Mutating a nanobody against a bacterial pyridoxamine 5'-phosphate oxidase domain protein

The target was a bacterial pyridoxamine 5'-phosphate oxidase N-terminal domain-containing protein.

Target sequence: MIDEAVRAVLAQEGSAAFVTQGPGGPHLVATWQSYLRVLDDATLAFPAGGYRKTEENLRAGSPVQMILGAKEPRASGYRLSGRAELQADTPIHAELKQRFPWCRAAVVLHVTQVEKVLG

Starting nanobody, numbered sequentially rather than by an antibody scheme: QVQLQESGGGLVQAGGSLRLSCAASGSVSSIAATGWYRQAPGKEREFVAAIYRDGVTTYRDSVKGRFTISRDNAKNTVYLQMNSLKPEDTAVYYCAALRLAGGRSYLYWGQGTQVTVSS

Every structure and binding outcome here is a computed prediction, not a measurement.

The binder bearing phenylalanine in place of Leu100, in CDR3, was predicted to outperform the starting design. Leucine had rested against target Leu39 and Thr43. The ring kept both and also reached target Ile92, Val108 and His110, probably filling this largely nonpolar patch more completely. This variant became the incumbent, the design on which further mutations were made.

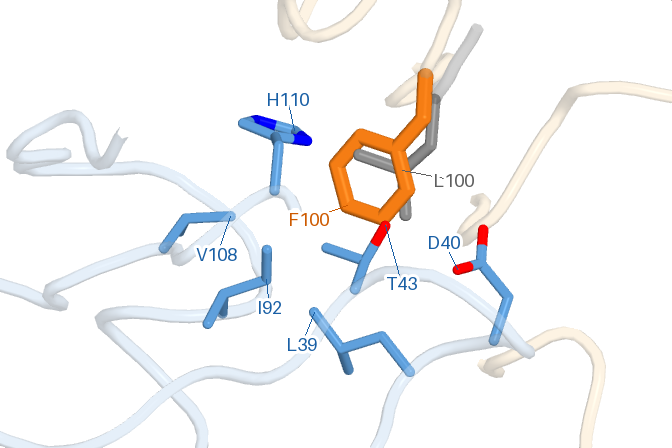
Phenylalanine (orange) in place of Leu100 (gray), with target Leu39, Thr43, Ile92, Val108 and His110 in blue. Dashes in these pictures mark polar contacts in a single prediction; the text goes by what most predictions agree on, which may be fewer bonds.

The variant with valine in place of Arg53, aspartate in place of Val56, glutamine in place of Leu98 and serine in place of Gly103 was predicted to be far less able to bind. In CDR2, Arg53 had formed a salt bridge with target Asp40, and Val56 had touched target Arg37. In CDR3, Leu98 had met target Ile92, and Gly103 had grazed target His110. No reliable pose emerged, and no single mutation could be blamed.

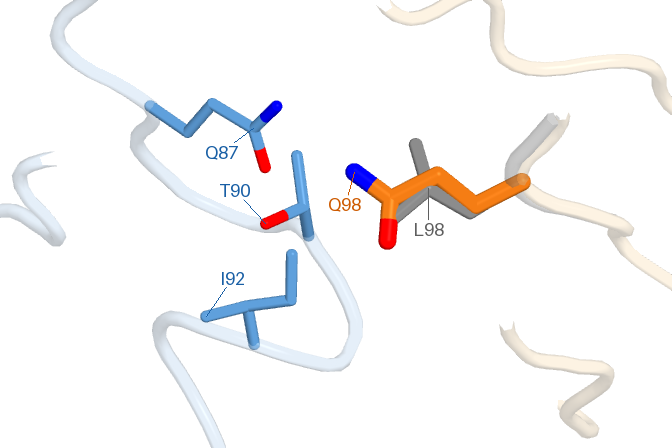
Glutamine in place of Leu98, overlaid on the earlier pose near target Gln87, Thr90 and Ile92.

With histidine in place of Phe100, modelled binding worsened greatly. The binder docked differently, with histidine against target Gly61, Ser62 and Pro63 and hydrogen-bonded to the Ser62 backbone. A smaller, more polar ring seemed a poor match for the original patch.

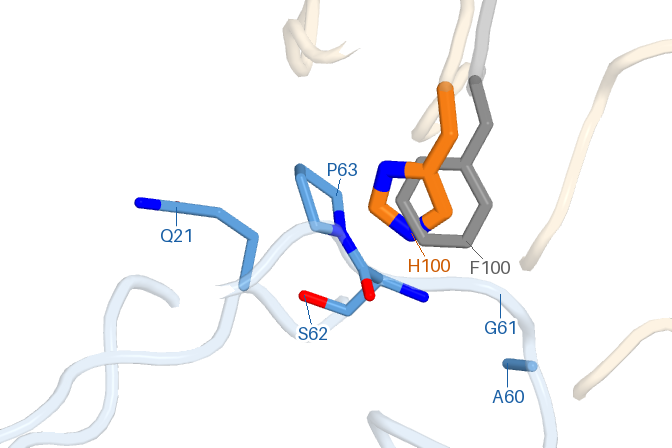
Histidine in place of Phe100 near target Gly61, Ser62 and Pro63, with the old binder superimposed.

Predicted affinity with glutamate in place of Tyr52, in CDR2, was sharply reduced. Tyrosine had lain against target Leu39, Pro91, Ile92 and Glu95, hydrogen-bonding to Glu95 and the backbone of Pro91 and Ile92. The variant had no dependable pose, plausibly because it removed the ring and brought a negative charge near target Glu95.

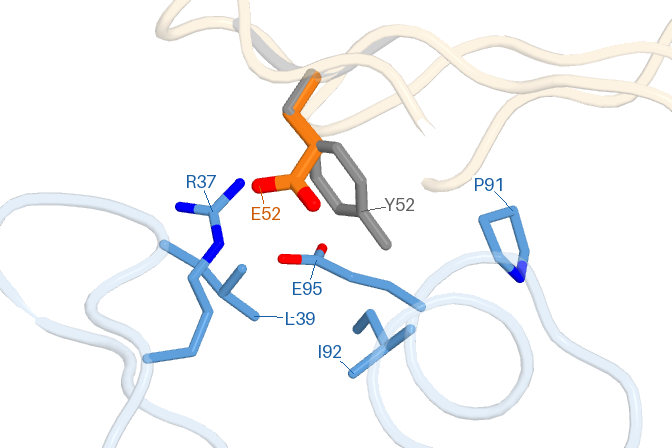
Glutamate in place of Tyr52, overlaid on the earlier pose near target Leu39, Pro91, Ile92 and Glu95.

Per the model, threonine in place of Leu98 probably enhanced recognition of the target. Leucine had pressed on target Ile92, whereas threonine only brushed it and Pro91. Binder Tyr37 gained contact with target Pro91 and Ala94 and moved its hydrogen bond from the backbone of Asp89 to that of Pro91, while binder Tyr52 lost some contacts. The benefit may have come from this rearrangement. The variant became the incumbent.

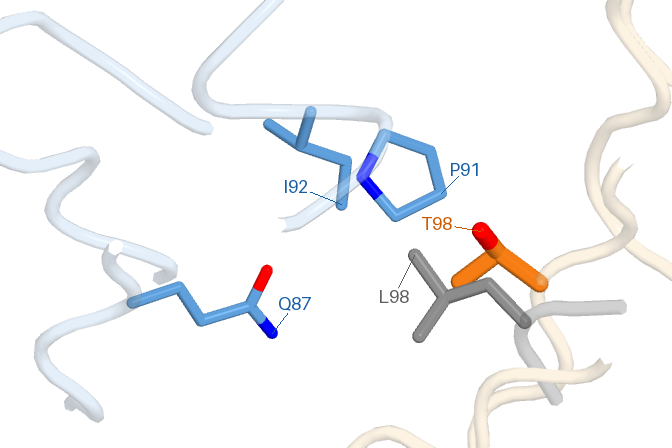
Threonine in place of Leu98, with target Gln87, Pro91 and Ile92.

Once phenylalanine was introduced in place of Tyr52, the predicted interaction persisted at about the same strength. The ring gave up target Arg37 and the hydrogen bond to Glu95 but gained Pro91 and Ile92, and binder Asp54 formed a salt bridge with target Arg37. Gains and losses apparently balanced, and the incumbent stayed.

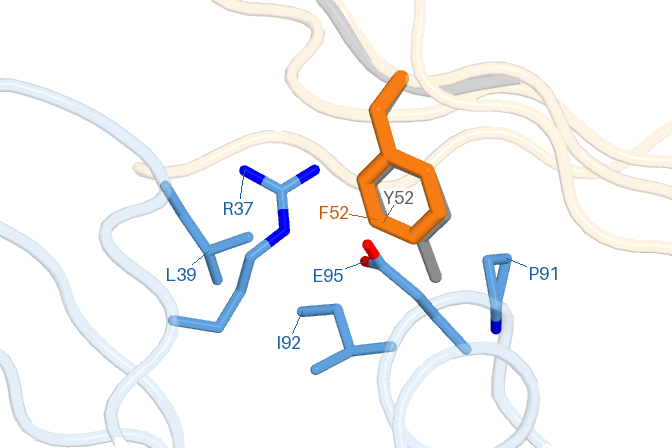
Phenylalanine in place of Tyr52 near target Arg37, Pro91, Ile92 and Glu95, with the old binder superimposed.

The binder bearing glycine in place of Ala32, in CDR1, was predicted to underperform the incumbent by a wide margin. Alanine had only skimmed target Asp40, so contacts hardly explained why the variant lacked a credible pose. Glycine may have made the loop too flexible.

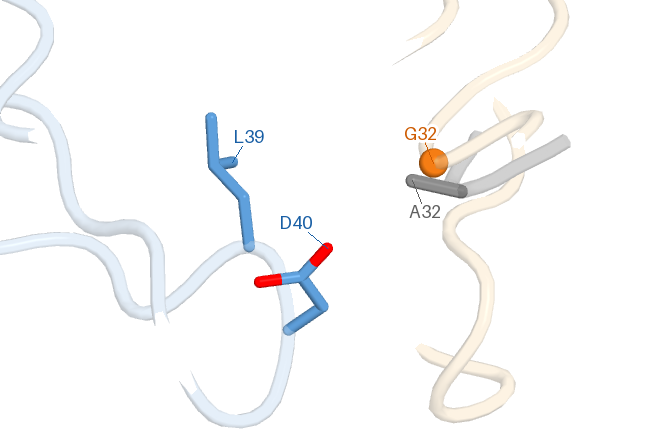
Glycine in place of Ala32, with target Leu39 and Asp40.

Valine in place of Thr58, in CDR2, was predicted to leave the binder far less able to bind. Valine still touched target Glu95 but had no hydroxyl to hydrogen-bond with it, and binder Asp61 lost its hydrogen bond to target Gln98. These polar links appeared to matter in this particular incumbent.

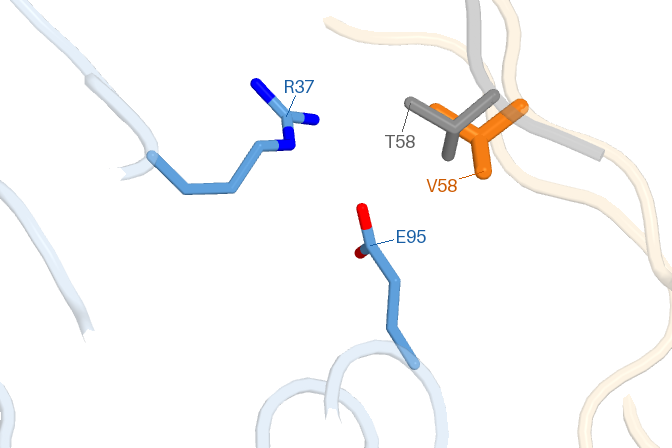
Valine in place of Thr58, with target Arg37 and Glu95.

With glutamate in place of Phe100, computed binding worsened severely. The ring had covered target Leu39, Asp40, Thr43, Ile92 and His110, and without it the binder could not be placed reliably. A carboxylate would probably be costly to bury there and be repelled by target Asp40.

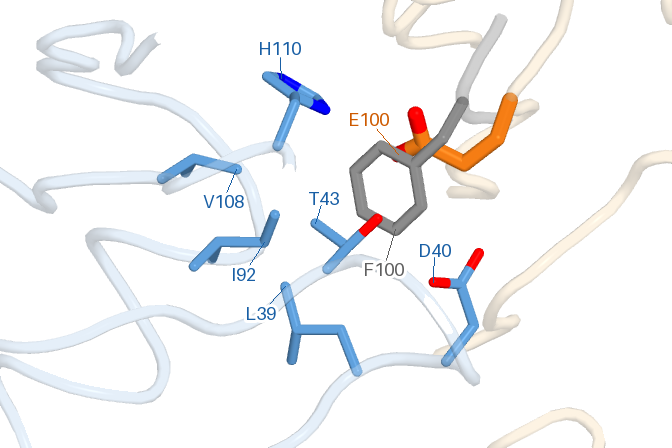
Glutamate in place of Phe100, overlaid on the earlier pose near target Leu39, Asp40 and Ile92.

With serine in place of Tyr59, methionine in place of Thr98, lysine in place of Phe100 and serine in place of Leu107, predicted affinity was essentially unchanged. Lysine formed a salt bridge with target Asp40 and a hydrogen bond to Thr43, while methionine reached target Leu39. Binder Ser107 kept leucine's contacts with target Thr90 and Pro91, and binder Ser59 lost tyrosine's light touch on target Gln98. The new contacts may have offset the missing ring, but the mutations were not carried forward.

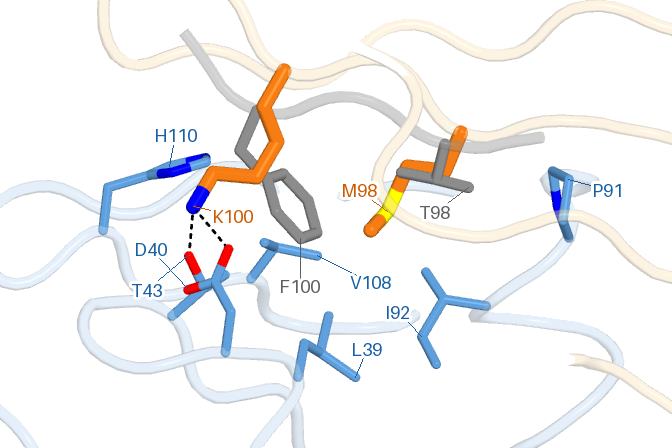
Lysine in place of Phe100 and methionine in place of Thr98, with target Leu39, Asp40 and Thr43.

Per the model, serine in place of Asp54, valine in place of Thr98, leucine in place of Gly103 and methionine in place of Ser105 together probably impaired recognition. Binder Ser105 had hydrogen-bonded to target Glu85 and Gln87, and the binder's Gly103 backbone to target His110. The variant sat differently: its new serine bonded to target Glu56, valine met target Pro23, leucine met target Pro63, Ser81 and Gly82, and methionine met target Gln21 and Gly22. Losing the bonds to the target's strands may have contributed, though no mutation was isolated.

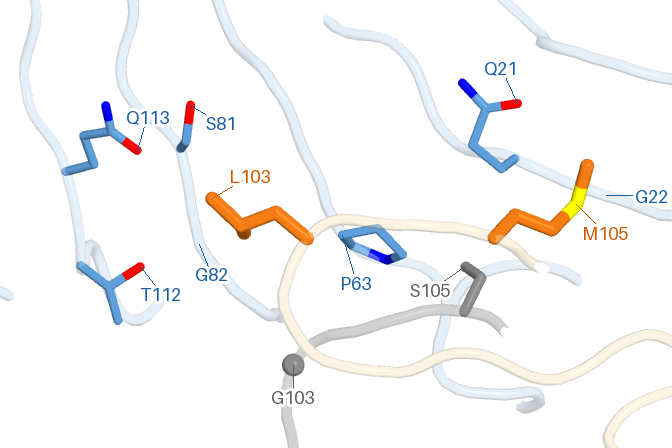
Leucine in place of Gly103 and methionine in place of Ser105 near target Gln21, Gly22, Pro63 and Ser81, with the old binder superimposed.

Once the binder carried phenylalanine in place of Tyr52, valine in place of Thr58, leucine in place of Thr98 and serine in place of Tyr106, the predicted interaction strengthened greatly. In a shifted pose, Phe52 lay against target Leu39, Pro91, Ile92 and Glu95, Val58 spanned the target helix at Ala94, Glu95 and Gln98, and Leu98 rested on target Ile92. Binder Ala33 and Ala50 closed on target Pro91, while binder position 106 made no lasting contact before or after. Nonpolar packing thus replaced hydrogen bonds to target Glu95. Since neither Phe52 nor Val58 had helped alone, the gain probably depended on the combination. This variant became the incumbent.

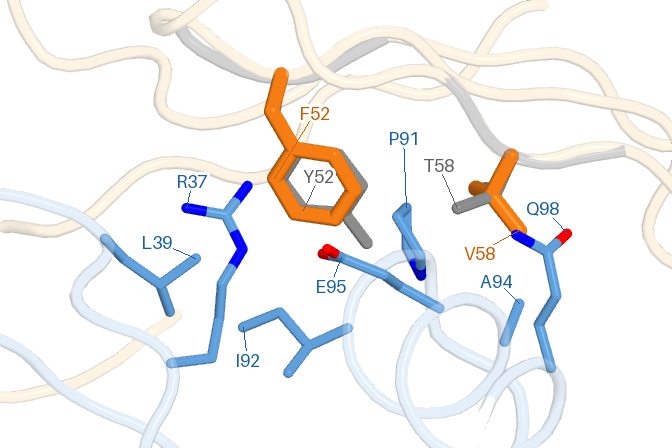
Phenylalanine in place of Tyr52 and valine in place of Thr58 near target Pro91, Ile92, Ala94, Glu95 and Gln98, with the old binder superimposed.

The binder bearing lysine in place of Val58 was predicted to fall far short of the incumbent. Lysine touched target Glu95 and Gln98 but lost Ala94 and formed no salt bridge. Binder Ala50 and Val56 parted from target Pro91 and Glu95, respectively, suggesting that the long, charged side chain disturbed the fit along the helix.

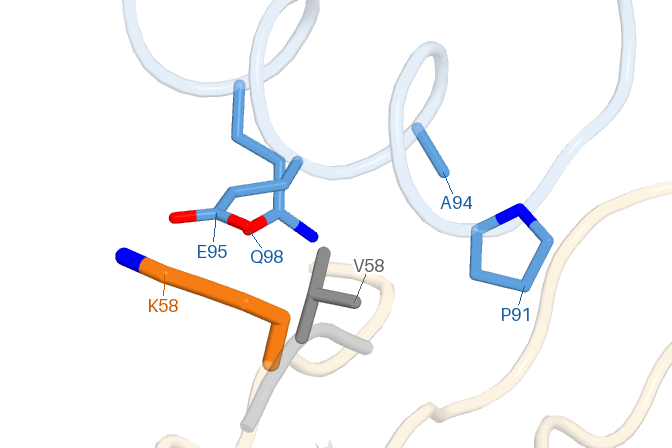
Lysine in place of Val58, with target Ala94, Glu95 and Gln98.

Threonine in place of Val58 was predicted to leave the binder about as able to bind. Similar to valine in shape, it kept contact with target Glu95 and hydrogen-bonded to Gln98, perhaps compensating for the loss of target Ala94. Valine was retained, although it did not appear essential.

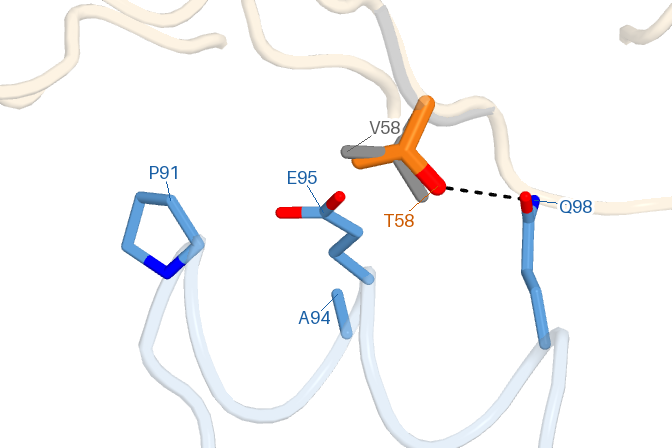
Threonine in place of Val58, with target Ala94, Glu95 and Gln98.

With glutamate in place of Ala33, tyrosine in place of Phe52, threonine in place of Val58 and isoleucine in place of Phe100, modelled binding worsened drastically. The replaced residues had covered much of the site, including target Leu39, Pro91 and Ile92, and no trustworthy pose remained. Threonine had been tolerated alone, which cast suspicion on the other mutations without singling one out.

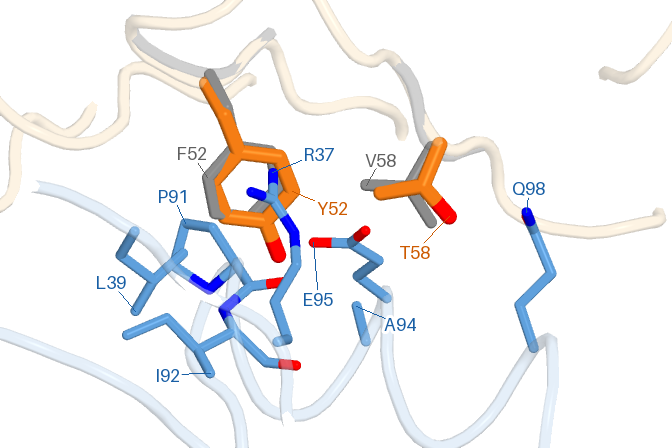
Tyrosine in place of Phe52 and threonine in place of Val58, overlaid on the earlier pose near target Pro91, Ile92 and Glu95.

Expected affinity with glutamate in place of Phe52 was greatly reduced. The ring had nestled among target Leu39, Pro91, Ile92 and Glu95, and glutamate again yielded no convincing pose, consistent with lost packing and charge repulsion.

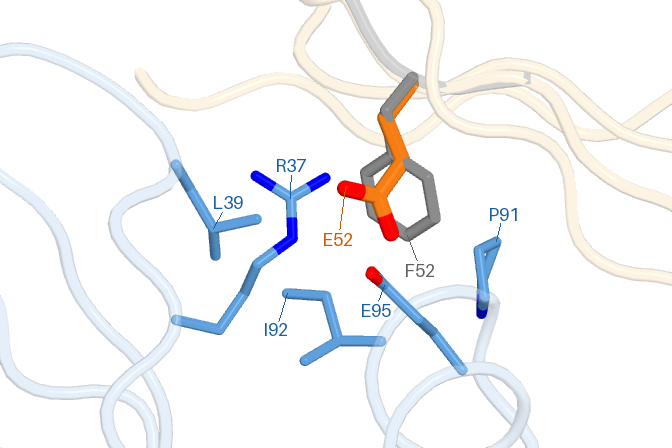
Glutamate in place of Phe52, overlaid on the earlier pose near target Leu39, Pro91, Ile92 and Glu95.

Per the model, tyrosine in place of Phe52 probably impaired recognition severely. It kept the same neighbors and added hydrogen bonds to target Glu95 and the backbone of Pro91 and Ile92, so the contacts did not explain the drop. The two rings had been interchangeable earlier, suggesting that the hydroxyl's cost depended on the surrounding binder residues.

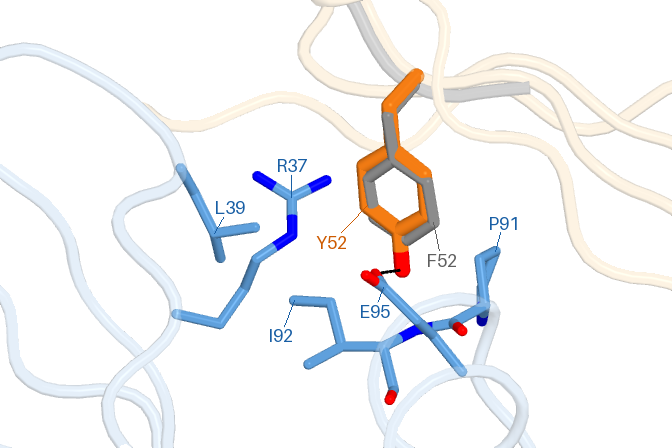
Tyrosine in place of Phe52, with target Leu39, Pro91, Ile92 and Glu95.

The best design overall differed from the start by Phe52, Val58, Phe100 and Ser106. It was predicted to bind far better, with a confidently modelled interface.

Final sequence: QVQLQESGGGLVQAGGSLRLSCAASGSVSSIAATGWYRQAPGKEREFVAAIFRDGVTVYRDSVKGRFTISRDNAKNTVYLQMNSLKPEDTAVYYCAALRFAGGRSSLYWGQGTQVTVSS

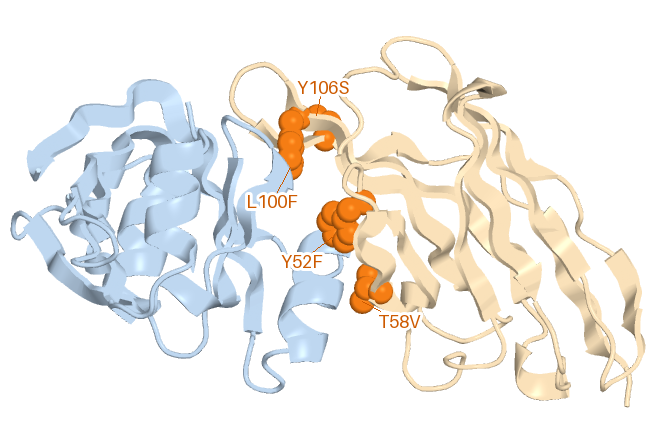
The final complex, with the target pale blue, the binder pale orange and side chains that differ from the start as orange spheres.

The predictions favored a binder that covered the nonpolar surface around target Leu39, Pro91 and Ile92 with phenylalanines at positions 52 and 100. Binder position 58 suited a compact, branched side chain against the target helix, with threonine serving in both backgrounds tested and valine only in the later one. Position 98 also depended on context: threonine helped early, but the best design carried leucine. Around this core, that design set binder Ala33 and Ala50 against target Pro91 and framework Phe47 against target Ala94. Its polar links ran from binder Tyr37 to the target Asp89 backbone, from binder Asp54 to target Arg37, and from binder Ser105 to target Glu85 and Gln87.

In the binder, the predictions disfavored glutamate at 52 or 100, histidine at 100, lysine at 58, glycine at 32 and, in the final background, tyrosine at 52. Lysine at 100, paired with target Asp40, was tolerated alongside other mutations but brought no predicted gain.